# A minibinder against the Sanguibacter antitoxin HicB

A tryptophan on a β-strand marked this site on the antitoxin HicB from Sanguibacter, which also took in neighbouring strands and part of a helix. The binder was a 75-residue miniprotein. All structures were modelled, and every verdict on binding was a prediction drawn from them, not a measurement.

Target sequence: MTLYTADAVRDGRWWLLTVDGVGATQSRSLKDAPDAVRGLVSAMQDVDPSTVEVTIHPQIGTDLLEHVEAARESVVRAARLQADAAAQSRAAARELLSIGLTGKDIATILDVSPQRVSQLLAS

Starting binder: MEVDYEEKFEEARENLERLRRHGLEGYPLVVDVEEVDGHEYAYLVKFVRDEDRVYVKVKVKKDGRVVYEAELELR

At the start, the binder's first helix faced the target's Asp11, Trp14, Leu16 and Gln26. Binder Pro28 and Val30 made backbone hydrogen bonds with target Ala24, and the binder's sheet met the target helix around Met44. Each design was made from the best design so far and compared with it.

## The first helix and the sheet

Design 1, with asparagine in place of Arg18, valine in place of both Leu29 and Ala42, and leucine in place of Lys61, was predicted to bind about as well as the start. Position 18 gave up its salt bridge to target Asp11 and its contacts with Trp14 and Gln26, and Leu61 lost the hydrogen bond to target Ala43. New packing of binder Val42 on Ala43 may have partly compensated. The mutations were not kept.

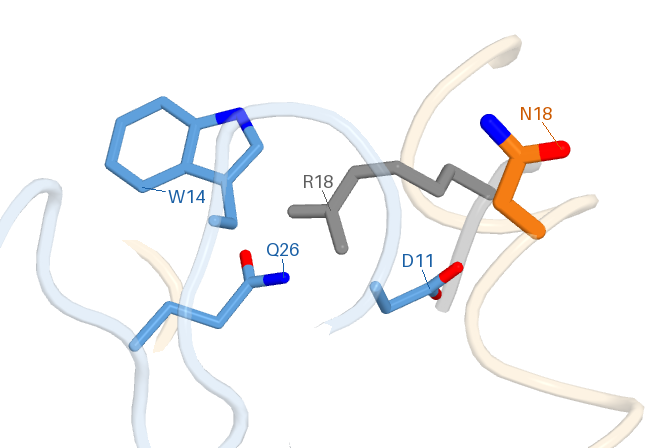
Asparagine in place of Arg18 near target Asp11, Trp14 and Gln26, with the old side chain gray, the new one orange and target residues blue. The close-ups each come from a single predicted structure, whose polar contacts are dashed; the text goes by what most predictions agree on, which may be fewer bonds.

Design 2 put glutamine in place of Asn15, glutamate in place of His22, isoleucine in place of Val31 and phenylalanine in place of Leu44, and the predicted interaction was severely undermined. No reliable bound structure emerged. His22 had hydrogen-bonded to target Asp11, so charge repulsion from glutamate was one possible cause.

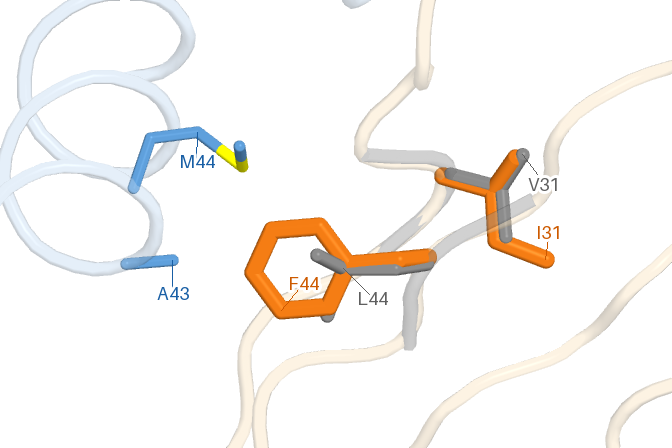
Phenylalanine in place of Leu44 and isoleucine in place of Val31, overlaid on the earlier pose with target Ala43 and Met44.

Design 3 had lysine in place of Arg18, isoleucine in place of Val30, glycine in place of Ala42 and methionine in place of Leu44, and it plausibly bound worse in the model. Its placement was uncertain, leaving no contacts to compare. Glycine generally destabilises strands, but no single mutation could be blamed.

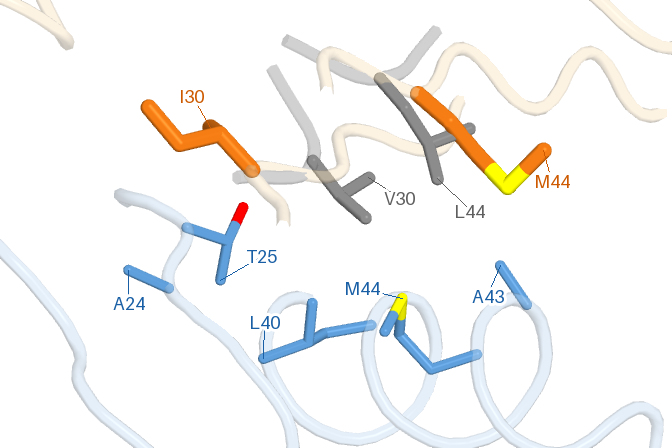
Isoleucine in place of Val30 and methionine in place of Leu44, with target Ala24, Thr25, Leu40, Ala43 and Met44.

With histidine in place of Leu29 and glutamate in place of Leu44, design 4 was expected to bind less tightly, and it too lacked a dependable pose. The leucines had rested on target Ala24 and Met44 respectively, nonpolar surfaces that probably offered polar side chains little in return for shedding water.

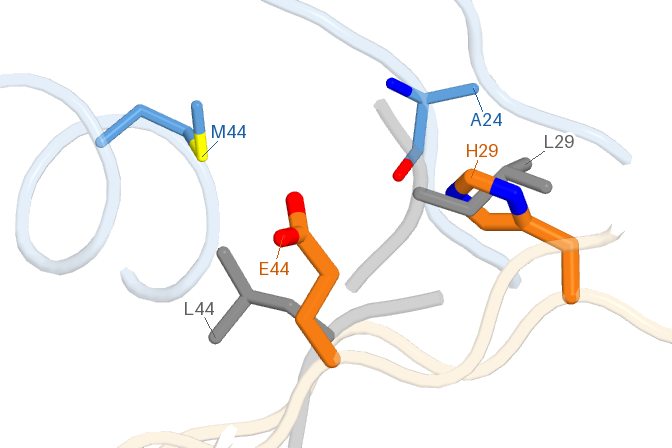
Histidine in place of Leu29 and glutamate in place of Leu44, overlaid on the earlier pose with target Ala24 and Met44.

## The face around the target's Leu16 and Ala24

According to the prediction, phenylalanine in place of Leu19 and leucine in place of Val30 made design 5 far better at holding the target. Leu19 had only grazed target Leu16 and Gln26, whereas the ring packed on both and on Ala24 and Thr25. Leu30 kept its backbone hydrogen bonds and reached target Gly39 as well as Leu40. The larger side chains probably filled spare room, though their shares could not be separated. The salt bridge to target Asp11 also passed from binder Arg18 to Arg21. This became the best design so far.

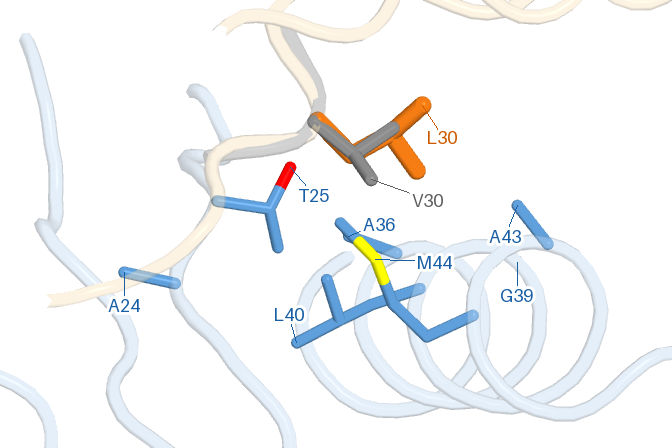
Leucine in place of Val30, with target Ala24, Thr25, Gly39 and Leu40.

In design 6, tyrosine in place of His22, histidine in place of Leu24, asparagine in place of Lys61 and arginine in place of Gly64 yielded a binder predicted to grip far less firmly. The complex could not be modelled with confidence. At stake were His22's hydrogen bond to target Asp11, Leu24's packing on target Leu16 and Thr18, and a salt bridge Lys61 had by then formed with target Asp46.

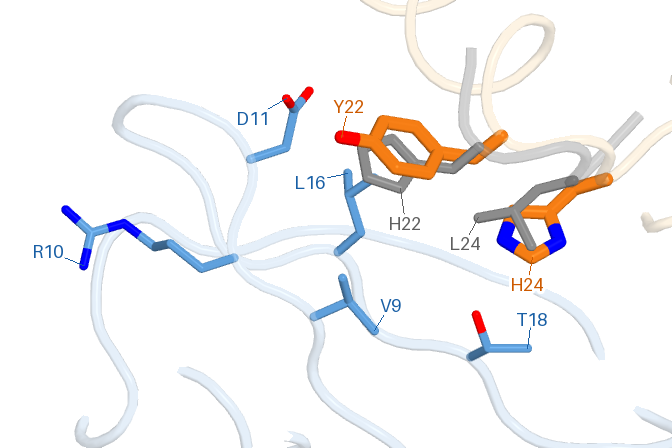
Tyrosine in place of His22 and histidine in place of Leu24, with target Val9, Asp11, Leu16 and Thr18.

## The loop and the strands beyond it

Design 7, with methionine in place of Pro28 as its only mutation, was a far weaker predicted binder. Methionine kept the backbone bond to target Ala24 and the packing on Met44 but lost target Gly23. Binder Leu24 also left target Leu16, and Lys61 lost its salt bridge. Proline's rigid ring probably both fitted against the glycine and shaped the loop for strand pairing.

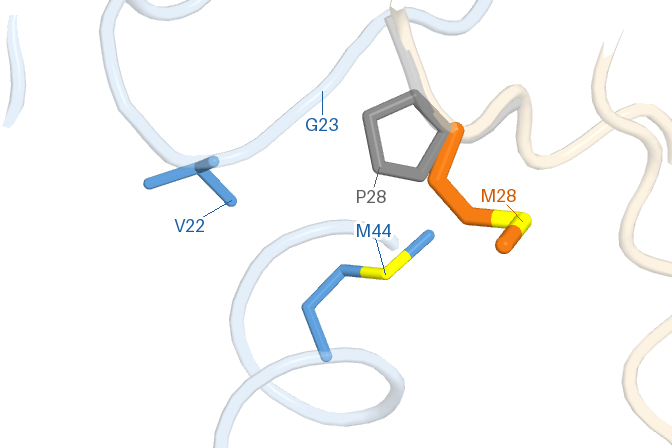
Methionine in place of Pro28, with target Val22, Gly23 and Met44.

Design 8 put isoleucine in place of Lys46, and the modelled interaction was greatly weakened. Neither side chain made lasting contact with the target, and the only loss was binder Leu24's packing on target Leu16. The contacts did not explain so large a drop.

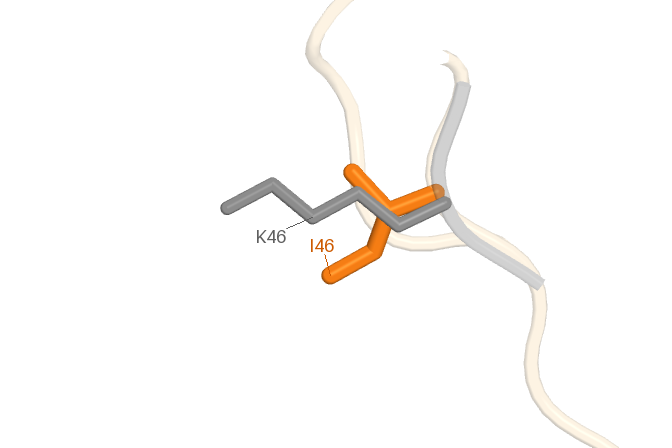
Isoleucine in place of Lys46, with no target residue close enough to draw.

Design 9 had histidine in place of Phe19, valine in place of Arg21, alanine in place of Pro28 and proline in place of Lys61, and the model suggested much worse binding, with no trustworthy pose. Losing Pro28 had already been costly alone. In addition, valine could not form a salt bridge with target Asp11, and proline was liable to disrupt the binder's third strand.

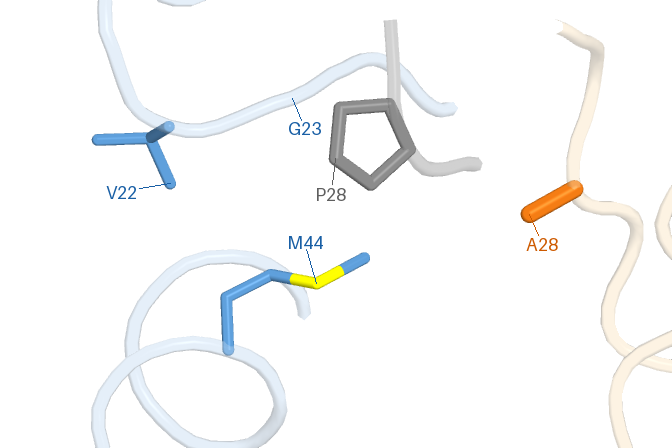
Alanine in place of Pro28, overlaid on the earlier pose with target Val22, Gly23 and Met44.

## The helix face and the periphery

With methionine in place of Phe19 and isoleucine in place of Leu24, design 10 was expected to bind less tightly. Ile24 kept the leucine's contacts, while Met19 held target Leu16 and Ala24 but lost Thr25 and Gln26. A flexible chain probably covered this patch less well than a flat ring, although the mutation was not tested alone.

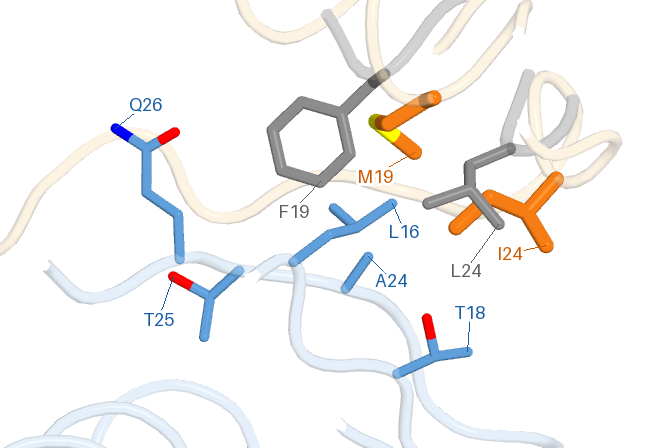
Methionine in place of Phe19 and isoleucine in place of Leu24, with target Leu16, Thr18, Ala24, Thr25 and Gln26.

According to the prediction, serine in place of Met1, asparagine in place of Gly26, leucine in place of Phe47 and glycine in place of Glu51 made design 11 better at holding the target. None of these positions touched it consistently. Binder His22 gained packing on target Val9, while Phe19, Leu24 and Leu30 lost some of theirs, so the contacts left the gain unexplained. All four mutations were carried forward.

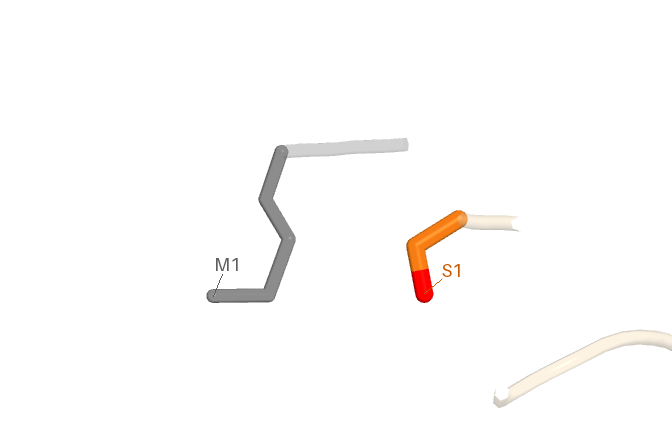
Serine in place of Met1, with the old binder overlaid on the new pose and no target residue close enough to draw.

In design 12, asparagine in place of Arg18, aspartate in place of Phe19, tyrosine in place of Pro28 and tryptophan in place of Leu30 yielded a far looser predicted grip. No convincing complex formed. Likely liabilities included a charge facing target Leu16 and Ala24, the missing proline, and a bulky ring near target Leu40.

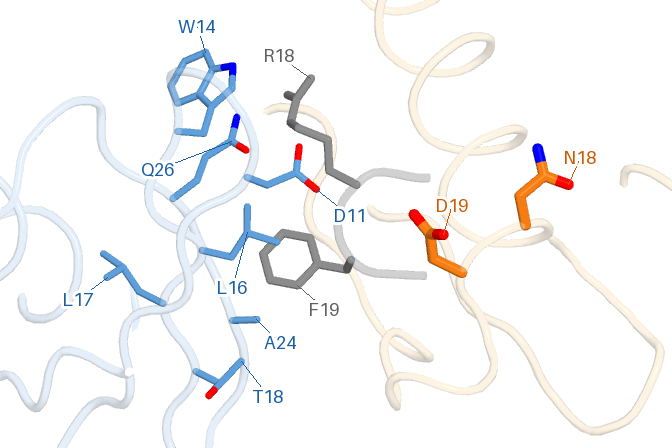
Aspartate in place of Phe19 and asparagine in place of Arg18, overlaid on the earlier pose with target Asp11, Trp14, Leu16, Ala24 and Gln26.

## The target's Thr18 and Gln26

Design 13, with serine in place of Asn15, lysine in place of Leu24, isoleucine in place of Tyr27 and arginine in place of Asp50, was about level with the best design so far in predicted binding. Ser15 kept the hydrogen bond to target Gln26, Lys24 added one to target Thr18, and Arg50 stayed clear of the interface. Ile27 retained target Gly23 but lost the tyrosine's packing on Thr18 and Ala24 and its hydrogen bond to Asp20. Gains and losses may have cancelled, and the design was set aside.

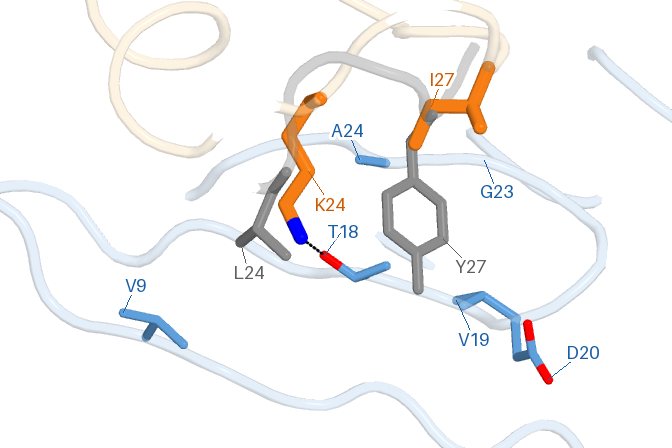
Isoleucine in place of Tyr27 and lysine in place of Leu24, with target Thr18, Asp20, Gly23 and Ala24.

Design 14 carried only serine in place of Asn15, and the predicted interaction was reinforced. Both residues hydrogen-bonded to target Gln26, so the contacts showed no clear reason, though the smaller side chain may have made that bond more comfortably. The result implied that the other mutations of design 13 had together offset this benefit. Ser15 was carried forward.

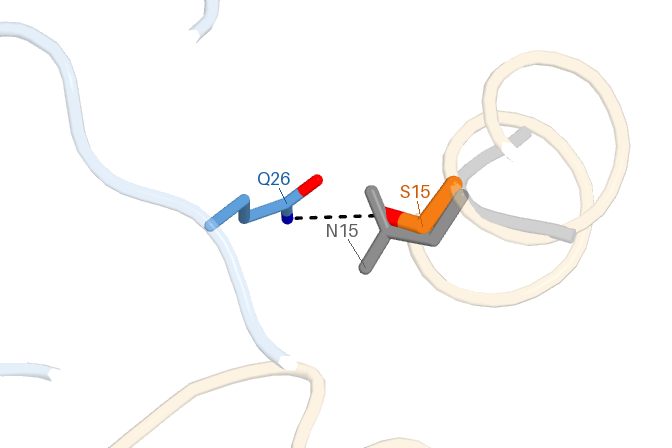
Serine in place of Asn15, beside target Gln26.

## Ring positions on the helix and loop

Design 15 had tyrosine in place of Phe19, tryptophan in place of His22, alanine in place of Leu29 and phenylalanine in place of Leu44, and it plausibly bound far worse in the model. Tyr19 kept only target Leu16, losing Ala24 and Thr25, and Trp22 still bonded to target Asp11 but lost Val9. Ala29 stayed on target Ala24, and Phe44 added target Ala43. The bigger rings at 19 and 22 may have crowded the helix face, since binder Arg18 also lost packing.

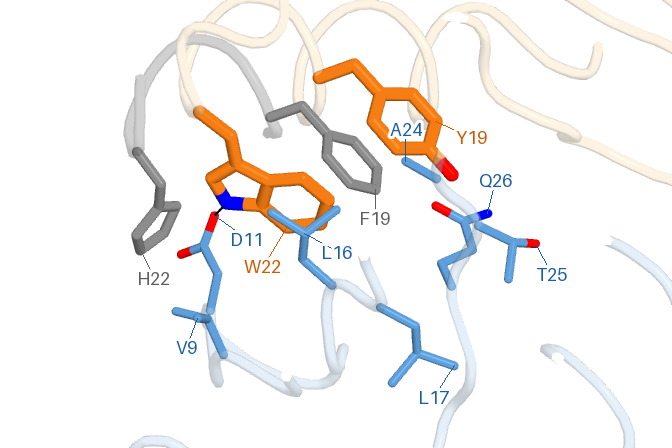
Tyrosine in place of Phe19 and tryptophan in place of His22, with target Val9, Asp11, Leu16, Ala24 and Thr25.

With methionine in place of Arg21, tryptophan in place of Tyr27, glutamate in place of Pro28 and phenylalanine in place of Leu29, design 16 was expected to bind far less tightly. Met21 lost the salt bridge to target Asp11, and Trp27 packed on target Asp20 without hydrogen-bonding to it. Phe29 remained on target Ala24. Glu28 lost target Gly23, as methionine had, again pointing to the proline.

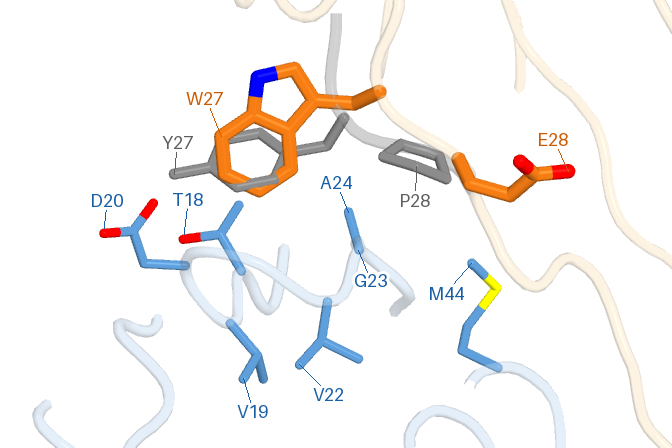
Tryptophan in place of Tyr27 and glutamate in place of Pro28, with target Thr18, Asp20, Gly23, Ala24 and Met44.

According to the prediction, glutamine in place of Arg18, phenylalanine in place of Tyr27, glutamate in place of Leu29 and tyrosine in place of Lys61 made design 17 much worse at holding the target. Its pose was too uncertain to read. Phenylalanine lacked a hydroxyl for target Asp20 and tyrosine a charge for target Asp46, while glutamate would have faced nonpolar target Ala24.

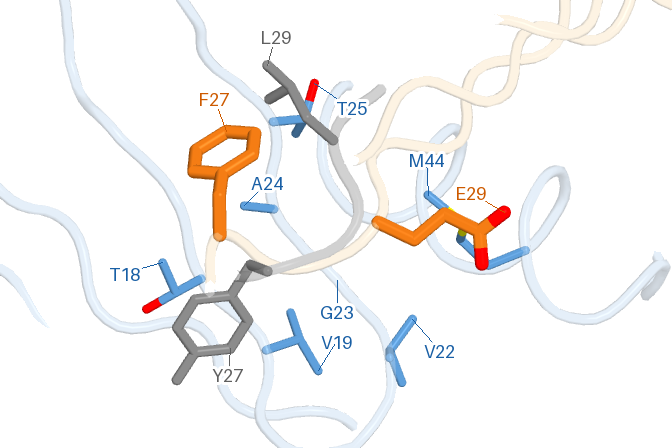
Phenylalanine in place of Tyr27 and glutamate in place of Leu29, overlaid on the earlier pose with target Thr18, Gly23 and Ala24.

In design 18, isoleucine in place of Tyr27 and tryptophan in place of Tyr68 yielded a less firm predicted grip. Position 68 made no stable target contact either way. As in design 13, Ile27 touched only target Gly23, giving up Thr18, Asp20 and Ala24, which made it the likelier cause.

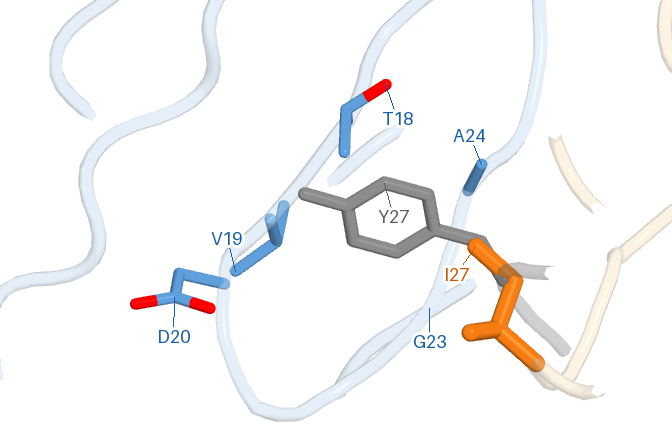
Isoleucine in place of Tyr27, with target Thr18, Asp20, Gly23 and Ala24.

## The whole interface

Design 14 was the best overall, with a confidently modelled interface and far better predicted binding than the start. It combined Phe19 and Leu30 from design 5, Ser1, Asn26, Leu47 and Gly51 from design 11, and Ser15.

Final binder: SEVDYEEKFEEARESLERFRRHGLENYPLLVDVEEVDGHEYAYLVKLVRDGDRVYVKVKVKKDGRVVYEAELELR

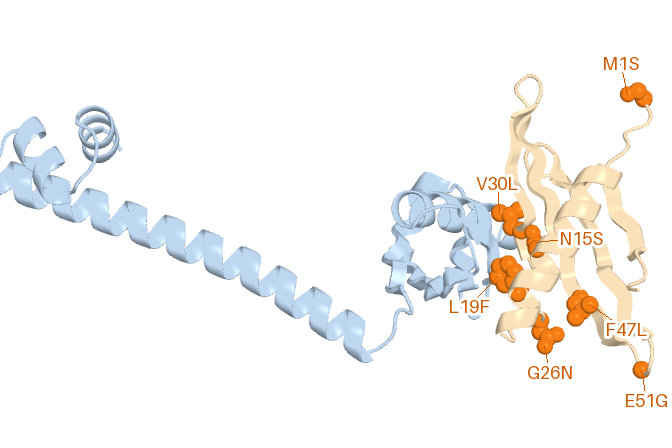
The final complex, with the target pale blue, the binder pale orange and side chains that differ from the start as orange spheres.

The predictions favoured a nonpolar centre built around backbone pairing with the target's Ala24. On the binder, that meant phenylalanine at 19 over target Leu16, Ala24 and Thr25, proline at 28 against Gly23 and Met44, and leucine at 30 on Leu40. Leucines at 29 and 44 covered target Ala24 and Met44.

Around this centre, they favoured polar partners: binder Ser15 and Arg18 for target Gln26, Arg21 and His22 for Asp11, Tyr27 for Asp20, and Lys61 for Ala43 and Asp46. Arg18 also covered target Trp14, although it and Lys61 were replaced together in design 1 at no net predicted cost.

The clearest things to avoid, each tested alone, were methionine in place of Pro28 and, for no evident reason, isoleucine in place of Lys46. With less certainty, because they came in combinations, the predictions also disfavoured replacing Phe19 or His22, shrinking Tyr27, and putting acidic residues at binder positions 19, 29 or 44.